Q: Which surface of the target does this binder cover? The target is a RelE/ParE-family toxin, from a type II toxin-antitoxin system of an unclassified Cenarchaeum, and the binder is a nanobody. Both are numbered sequentially along the chains given here.
Target sequence: MTSEVKWILVQSRQYEKHRKRYQHDQNVSKTLCERLKSLQDAKDPERLGDIKVGPLNGAYGTRLSKSVRLLFMVDRGAKIIRLLGIGDHKNVYHHD
Starting binder sequence: EVQLVESGGGLVQAGGSLRLSCVASGINNKDRAFAWYRQPPGNERDWVATIYKERWAKADSVKGRFTVSRDNAKNTLYLQMNSLEPEDTATYYCWDNIFNIWGQGTLVTVSS

Folding the sequences together gives this model.
Amino acid sequence: MTSEVKWILVQSRQYEKHRKRYQHDQNVSKTLCERLKSLQDAKDPERLGDIKVGPLNGAYGTRLSKSVRLLFMVDRGAKIIRLLGIGDHKNVYHHD
Amino acid sequence: EVQLVESGGGLVQAGGSLRLSCVASGINNKDRAFAWYRQPPGNERDWVATIYKERWAKADSVKGRFTVSRDNAKNTLYLQMNSLEPEDTATYYCWDNIFNIWGQGTLVTVSS
């Protein structure tokens, strides 16, 4: 069964790896679900995050807890939100 | 080799229906997004619809008339076009988000 959304959430390999680290943290997992739903339904998903400085051009972050953030990018051309990663605010973005 | 091949285009009267197919070969398609774009004669390519897993989005101009779907077992993306209008006349392309590749397109002509 398929459903219509405003924004397609596309998961990166790095994001899936990070999500598994937090799968047993009920607070982070619940907040992640809420944030993903909000991003999917948003008129302007960029407004749901803060732009991040560093090596990523145009990435946004939004809080999942006091210290944990979800990092994402928005591709308006294809209506895609790319989920980049989840982690501690100091370490949410790692250059491999 | 990774290839996207569109088919199903043709001449159809206004009010009619057509189903386009896009077959992806040479890749595992489970975790990738696909989109349909169209290029009307003499104009730029316009986004039509995107599908990823169980979710899809589409342009306001085709809302209520076009439906995007996929069959993962056949590695095939579909665009069901109903209530066609002359303004829907275009070459329709499918697009893959991982390799950023396009098919060669299939022409849809909607006559009055």

A: It covers the target's opening loop (M1 to K6), the strand that follows (I8 to Q11), and a second strand region running from D75 through the G77-A78 turn to R82. Helix residue Q40 sits at the edge. The site is mostly greasy in the middle, at I8, V10, A78 and I80, with charged residues such as E4, D75, K79 and R82 around it. Everything said here about structure or binding comes from computed models, not from laboratory measurements.

Q: Start with K58Y, late in CDR2, the nanobody's second binding loop. K58 makes no steady contact with the target. I need a binder at least as good as the parent sequence. Does this design clear that bar?

A: No, it is predicted to fall short. The model finds no trustworthy placement for Y58, so there are no new contacts to read. The change removes a positive charge in the neighbourhood of the target's acidic E4, which may matter, but the contacts don't settle it. The parent sequence stays as it was.

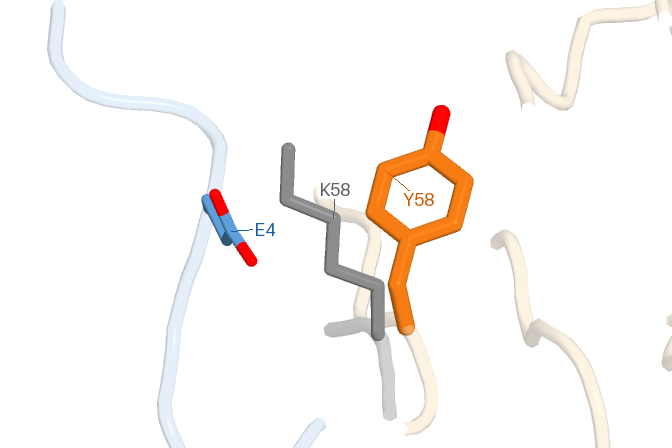
K58Y, with the old side chain in gray, the new one in orange and the target's E4 in blue. Dashes in these pictures mark polar contacts in a single prediction; the text counts only contacts that most of the models share.

Q: Next is R55Y, also in CDR2. R55 packs against the target's V5 and hydrogen-bonds to Q40. Would swapping it in improve our predicted hit?

A: No, it's a lateral change in the predictions. The binder is modelled in a different pose, where Y55 lies against the target's V10, Q11, S12, R82 and L84. A tyrosine can offer a broad aromatic face in place of arginine's charge, and that new packing probably offsets what is lost. The parent sequence is kept.

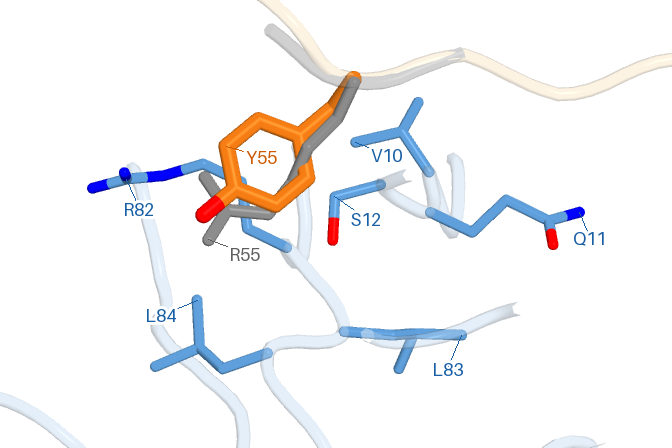
R55Y, with the old binder laid onto the new pose, near target residues V10, Q11, S12, R82, L83 and L84.

Q: Take Y52V in CDR2. Y52 packs on the target's I8, L9 and V10, and its side chain hydrogen-bonds to the backbone of Q11. If we swap in valine, does the binder hold onto the target any differently?

A: Yes, it is predicted to lose hold. V52 gets no reliable placement. Valine is greasy enough for this strand, but it is smaller and has no hydroxyl, so it likely can't replace both the packing and the hydrogen bond. The parent sequence is unchanged.

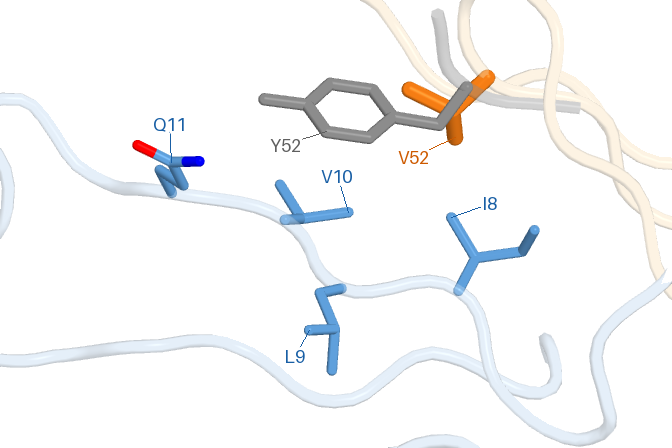
Y52V, beside target residues I8, L9, V10 and Q11.

Q: A57F puts a large ring where a small CDR2 residue packs on the target's I8. Could it weaken the interaction?

A: Yes, it likely weakens it, according to the predictions. F57 has no dependable pose. Phenylalanine is as greasy as the site, so size is the more likely problem: there may be little room beside I8. The parent sequence still has A57.

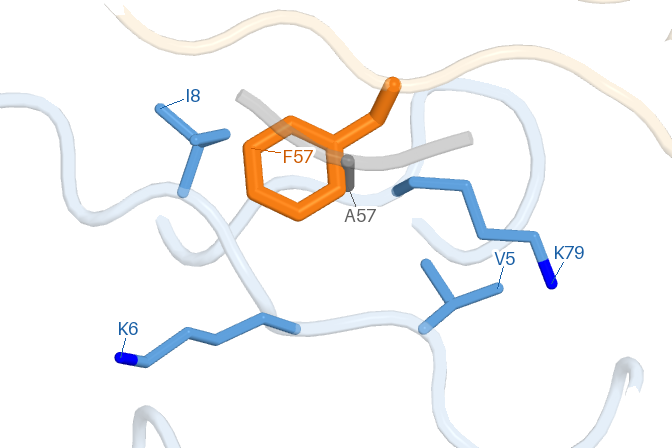
A57F, beside target residues V5, K6, I8 and K79.

Q: Now to CDR3, the third binding loop, and I98N. I98 has no steady contact with the target. Is this design predicted to be an improvement on the parent sequence?

A: Yes, an improvement. N98 doesn't touch the target either, but its neighbour N97 now packs on the target's I80 and hydrogen-bonds to R82. The benefit therefore looks indirect; perhaps a polar residue suits this spot better than a greasy one. I98N is carried forward, so the parent sequence now has N98.

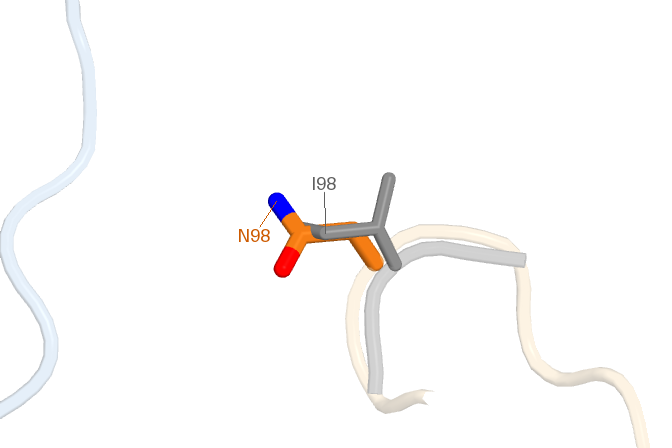
I98N, at a position with no target residue close enough to be drawn.

Q: Back in CDR2, T50G. T50 packs on the target's I8 and I80, and its side chain hydrogen-bonds to the backbone of A78. Is this design at least as good as the parent sequence?

A: No, it is predicted to fall short by a wide margin. The model has no confidence in where the changed loop sits. Glycine has no side chain, so it can supply neither the packing nor the hydrogen bond. T50 stays.

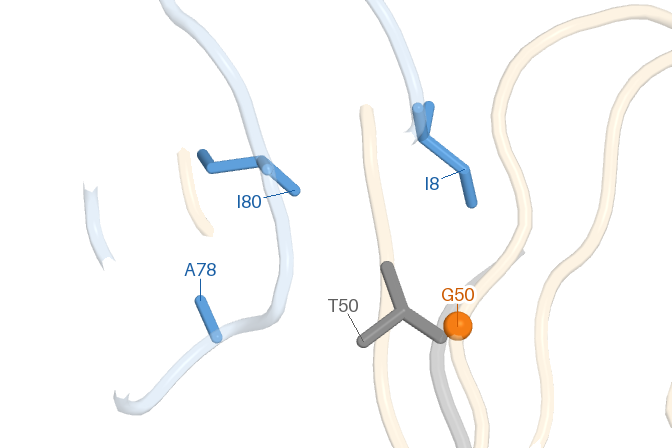
T50G, beside target residues I8, A78 and I80.

Q: N97Y works on the CDR3 residue that currently packs on the target's I80 and hydrogen-bonds to R82. Would it improve our predicted hit?

A: Yes, an improvement. Y97 still packs on I80, though the hydrogen bond to R82 is gone and the binder's W95 no longer packs on A78. The contact list alone wouldn't foretell a gain; a likely reason is that tyrosine's larger aromatic ring covers the greasy I80 better. The parent sequence now carries N97Y/I98N.

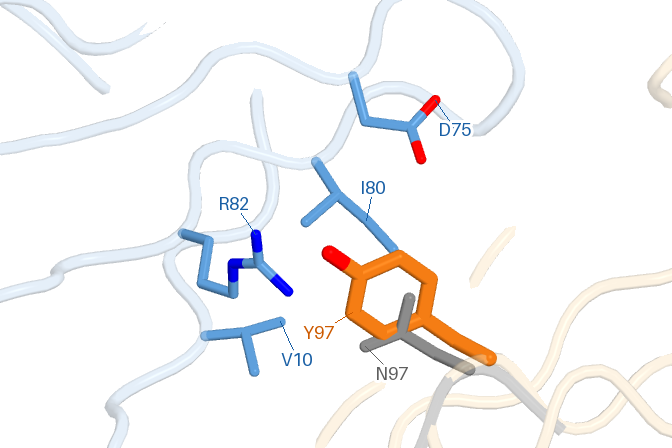
N97Y, beside target residues V10, D75, I80 and R82.

Q: Return to position 57 with A57R. The alanine still packs on the target's I8. Does arginine change how the binder holds on?

A: Yes, it is predicted to lose hold badly. R57 has no dependable placement. Arginine is long and charged, a poor match for a small site beside a greasy isoleucine, and bulk is what it shares with the earlier phenylalanine. The parent sequence keeps A57.

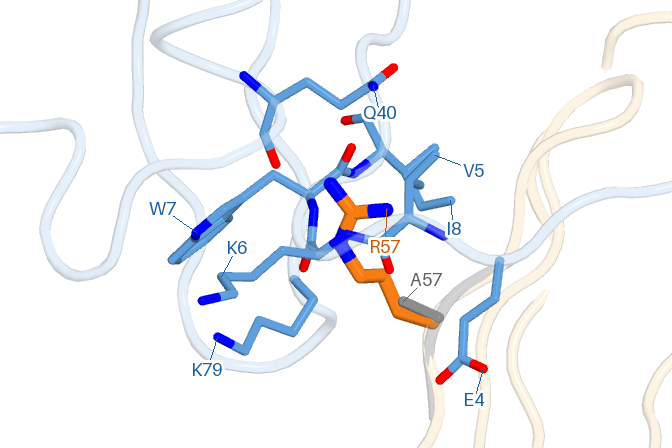
A57R, laid onto the earlier design's pose, near target residues E4, V5, K6, W7, I8, Q40 and K79.

Q: W56H changes a CDR2 tryptophan that packs on the target's T2, S3 and E4 and hydrogen-bonds to T2. Its backbone also pairs with the backbones of S3 and V5. Could histidine weaken the interaction?

A: Yes, and by a large amount in the predictions. H56 keeps no steady contact with the target. Histidine is aromatic but smaller and more polar, so it probably can't cover the same stretch of loop. W56 stays.

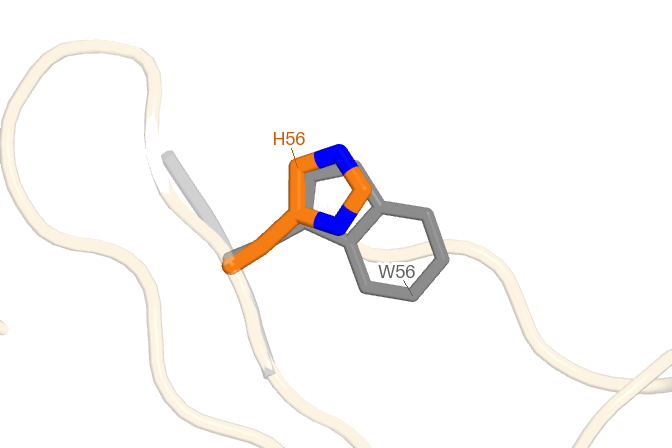
W56H, with the old binder laid onto the new pose, where no target residue is close enough to be drawn.

Q: And W56K, which gives up those same tryptophan contacts for a positive charge near the target's E4? Is it predicted to be an improvement on the parent sequence?

A: No, a large step backward. K56 has no reliable pose. An attraction to E4 is conceivable, but lysine has no aromatic surface to replace the tryptophan's packing. The parent sequence is unchanged.

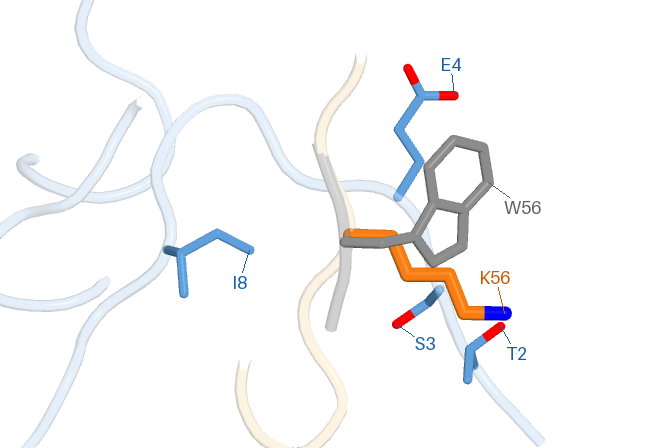
W56K, laid onto the earlier design's pose, near target residues T2, S3, E4 and I8.

Q: E54Y sits two positions earlier in CDR2. E54 touches the target only through its backbone, which pairs with that of S3. Is this design at least as good as the parent sequence?

A: Yes, it is predicted to match it. The backbone pairing survives, Y54 packs on the target's T2, and the binder's K58 forms a salt bridge with E4. Those extra contacts bring no predicted gain, and the model doesn't show why. The parent sequence keeps E54.

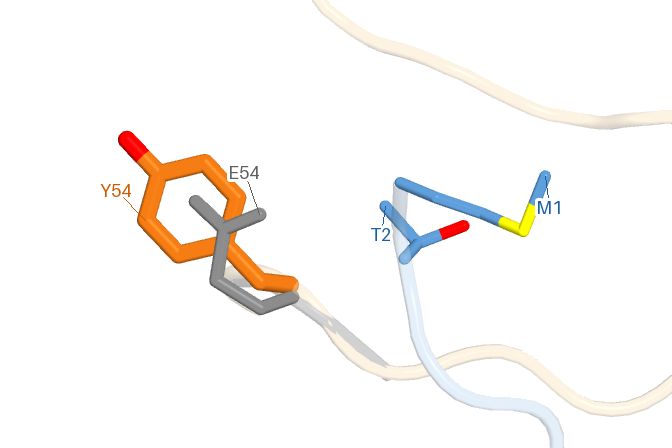
E54Y, beside target residues M1 and T2.

Q: W56R again replaces the tryptophan that packs on the target's T2, S3 and E4, this time with a longer, positively charged side chain. Would it improve our predicted hit?

A: No, a severe setback. R56 has no dependable placement. Histidine, lysine and arginine all fail here in the predictions, and what they all lack is tryptophan's large aromatic surface. W56 stays.

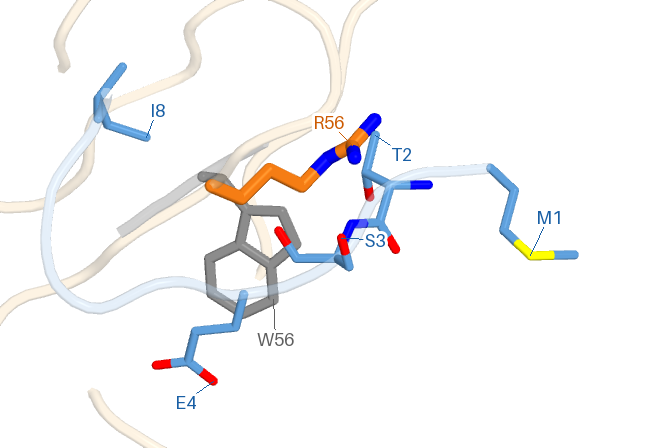
W56R, laid onto the earlier design's pose, near target residues M1, T2, S3, E4 and I8.

Q: Y97R revisits CDR3, where Y97 packs on the target's I80. Does the binder hold on any differently?

A: Yes, it is predicted to lose hold. R97 still packs on I80, but it brings a positive charge close to the target's R82, and the binder's W56 loses its hydrogen bond to T2. Repulsion between like charges is the likely cost. Y97 is kept.

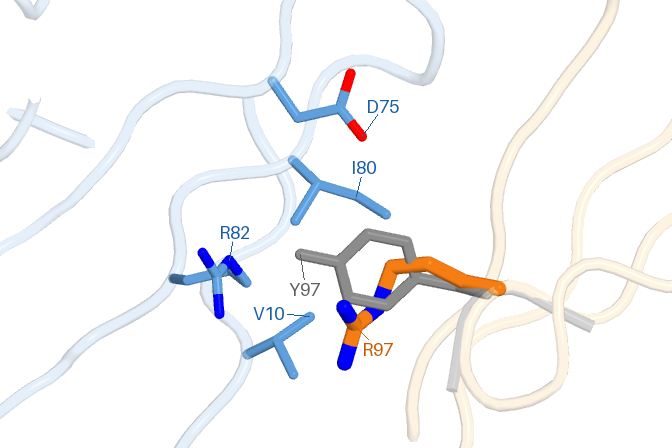
Y97R, beside target residues V10, D75, I80 and R82.

Q: Then Y97H, replacing the same tyrosine and its packing on the target's I80 with a smaller ring. Could that weaken the interaction?

A: Unlikely; it is predicted to stay similar. H97 also packs on I80, and the binder's W95 regains its packing on A78. An aromatic ring seems to be enough to hold this spot. The parent sequence keeps Y97.

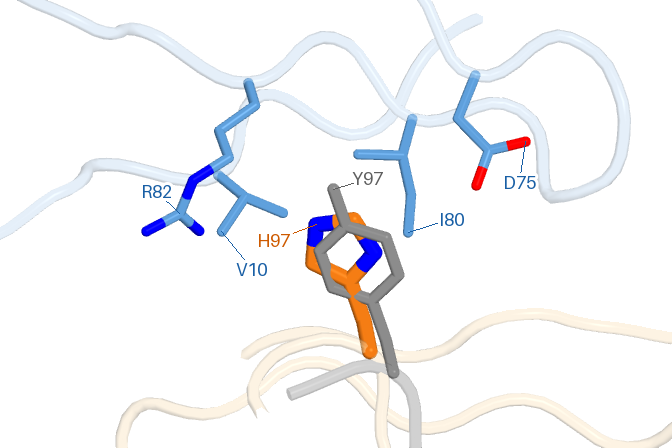
Y97H, beside target residues V10, D75, I80 and R82.

Q: A57F comes up again, now with Y97 and N98 in the parent sequence. A57 still packs on the target's I8. Is the design predicted to be an improvement this time?

A: No, a large step backward. F57 again has no trustworthy pose. The CDR3 changes don't make room for it, which fits the idea that bulk is the trouble. A57 stays.

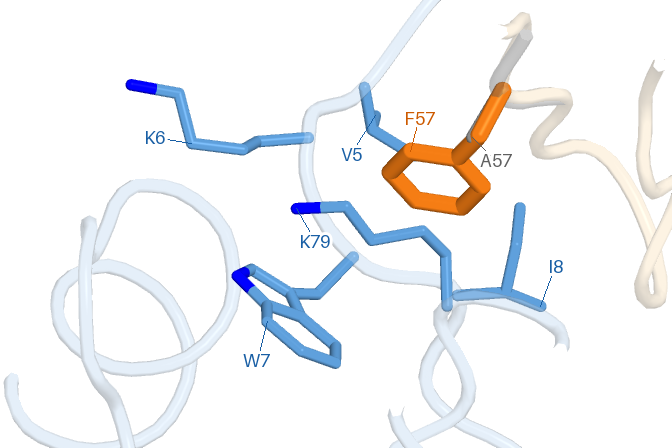
A57F in the later parent sequence, laid onto the earlier design's pose, near target residues V5, K6, W7, I8 and K79.

Q: F99D swaps a greasy CDR3 residue for an acidic one. F99 has no steady contact with the target. Is this design at least as good as the parent sequence?

A: Yes, and it is predicted to surpass it. D99 makes no steady contact either, but the neighbouring Y97 now packs on the target's D75 as well. The effect looks indirect, and the contacts don't explain it fully. The parent sequence now carries N97Y/I98N/F99D.

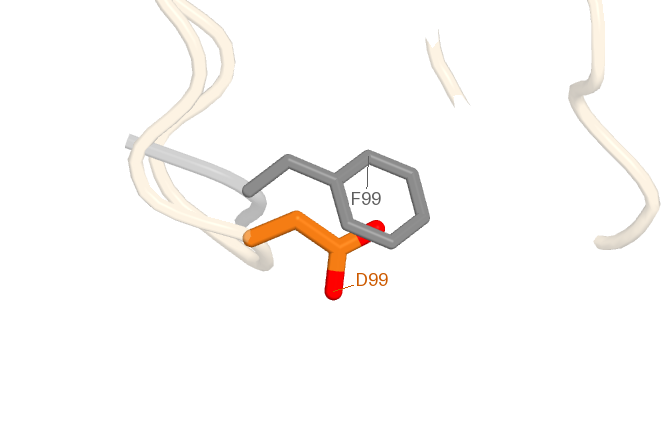
F99D, at a position with no target residue close enough to be drawn.

Q: Finally, A57R in this newer parent sequence, where A57 packs on the target's I8. Would it improve our predicted hit?

A: No, a severe setback. This time R57 is placed: it packs on the target's A78 and K79 and hydrogen-bonds to the backbone of A78. But the binder shifts. A33, N98 and D99 gain contacts with V10, Q11 and R13, while Y37 loses its hydrogen bond to G77, W47 its packing on K79, and T50 its packing on I8. Making room for the bulky arginine probably costs more than it returns.

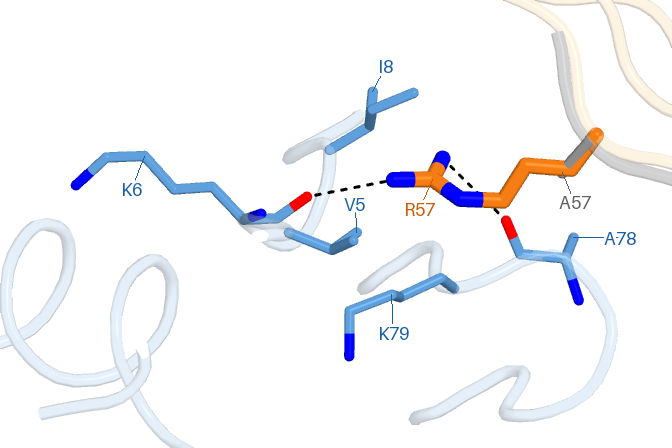
A57R in the newest parent sequence, with the old binder laid onto the new pose, near target residues V5, K6, I8, A78 and K79.

Q: Which design ends up best?

A: The parent sequence carrying N97Y/I98N/F99D, predicted to be far better than the start. Its modelled interface earns moderate confidence, and Y97 now hydrogen-bonds to the target's D75 while packing on D75, I80 and R82.
Final binder sequence: EVQLVESGGGLVQAGGSLRLSCVASGINNKDRAFAWYRQPPGNERDWVATIYKERWAKADSVKGRFTVSRDNAKNTLYLQMNSLEPEDTATYYCWDYNDNIWGQGTLVTVSS

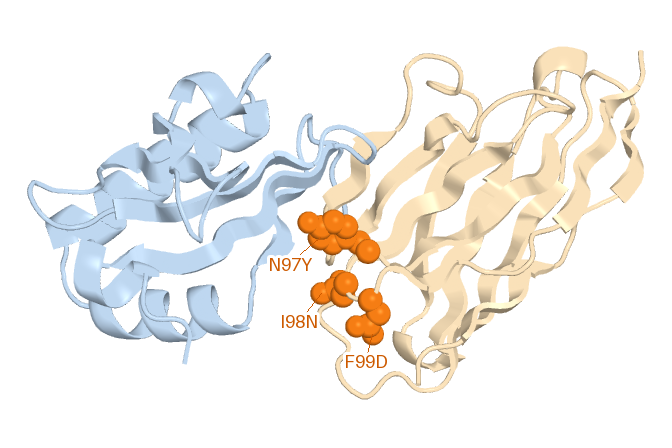
The whole final complex, with the target in pale blue, the binder in pale orange and the changed side chains as orange spheres.

Q: So what does this target want from a binder?

A: The predictions favor a CDR2 that fits closely against the target's first loop and strand. Keep a large aromatic tryptophan at 56, over T2 to E4; histidine, lysine and arginine all do far worse. Keep alanine at 57, because both bulky replacements fail beside I8, each in two backgrounds. Position 50 needs a side chain that can pack and hydrogen-bond, as threonine does, and 52 favors tyrosine over valine. K58 is best left alone, though the reason is unclear. Positions 54 and 55 accept tyrosine without gain, and at 55 the pose changes.

In CDR3, put an aromatic residue at 97, against I80: tyrosine beats asparagine, histidine matches it, and arginine, close to R82, does worse. Polar N98 and acidic D99 are favored over the greasy originals, probably through indirect effects. The framework residues Y37 and W47 also touch the target, but no change there was tested.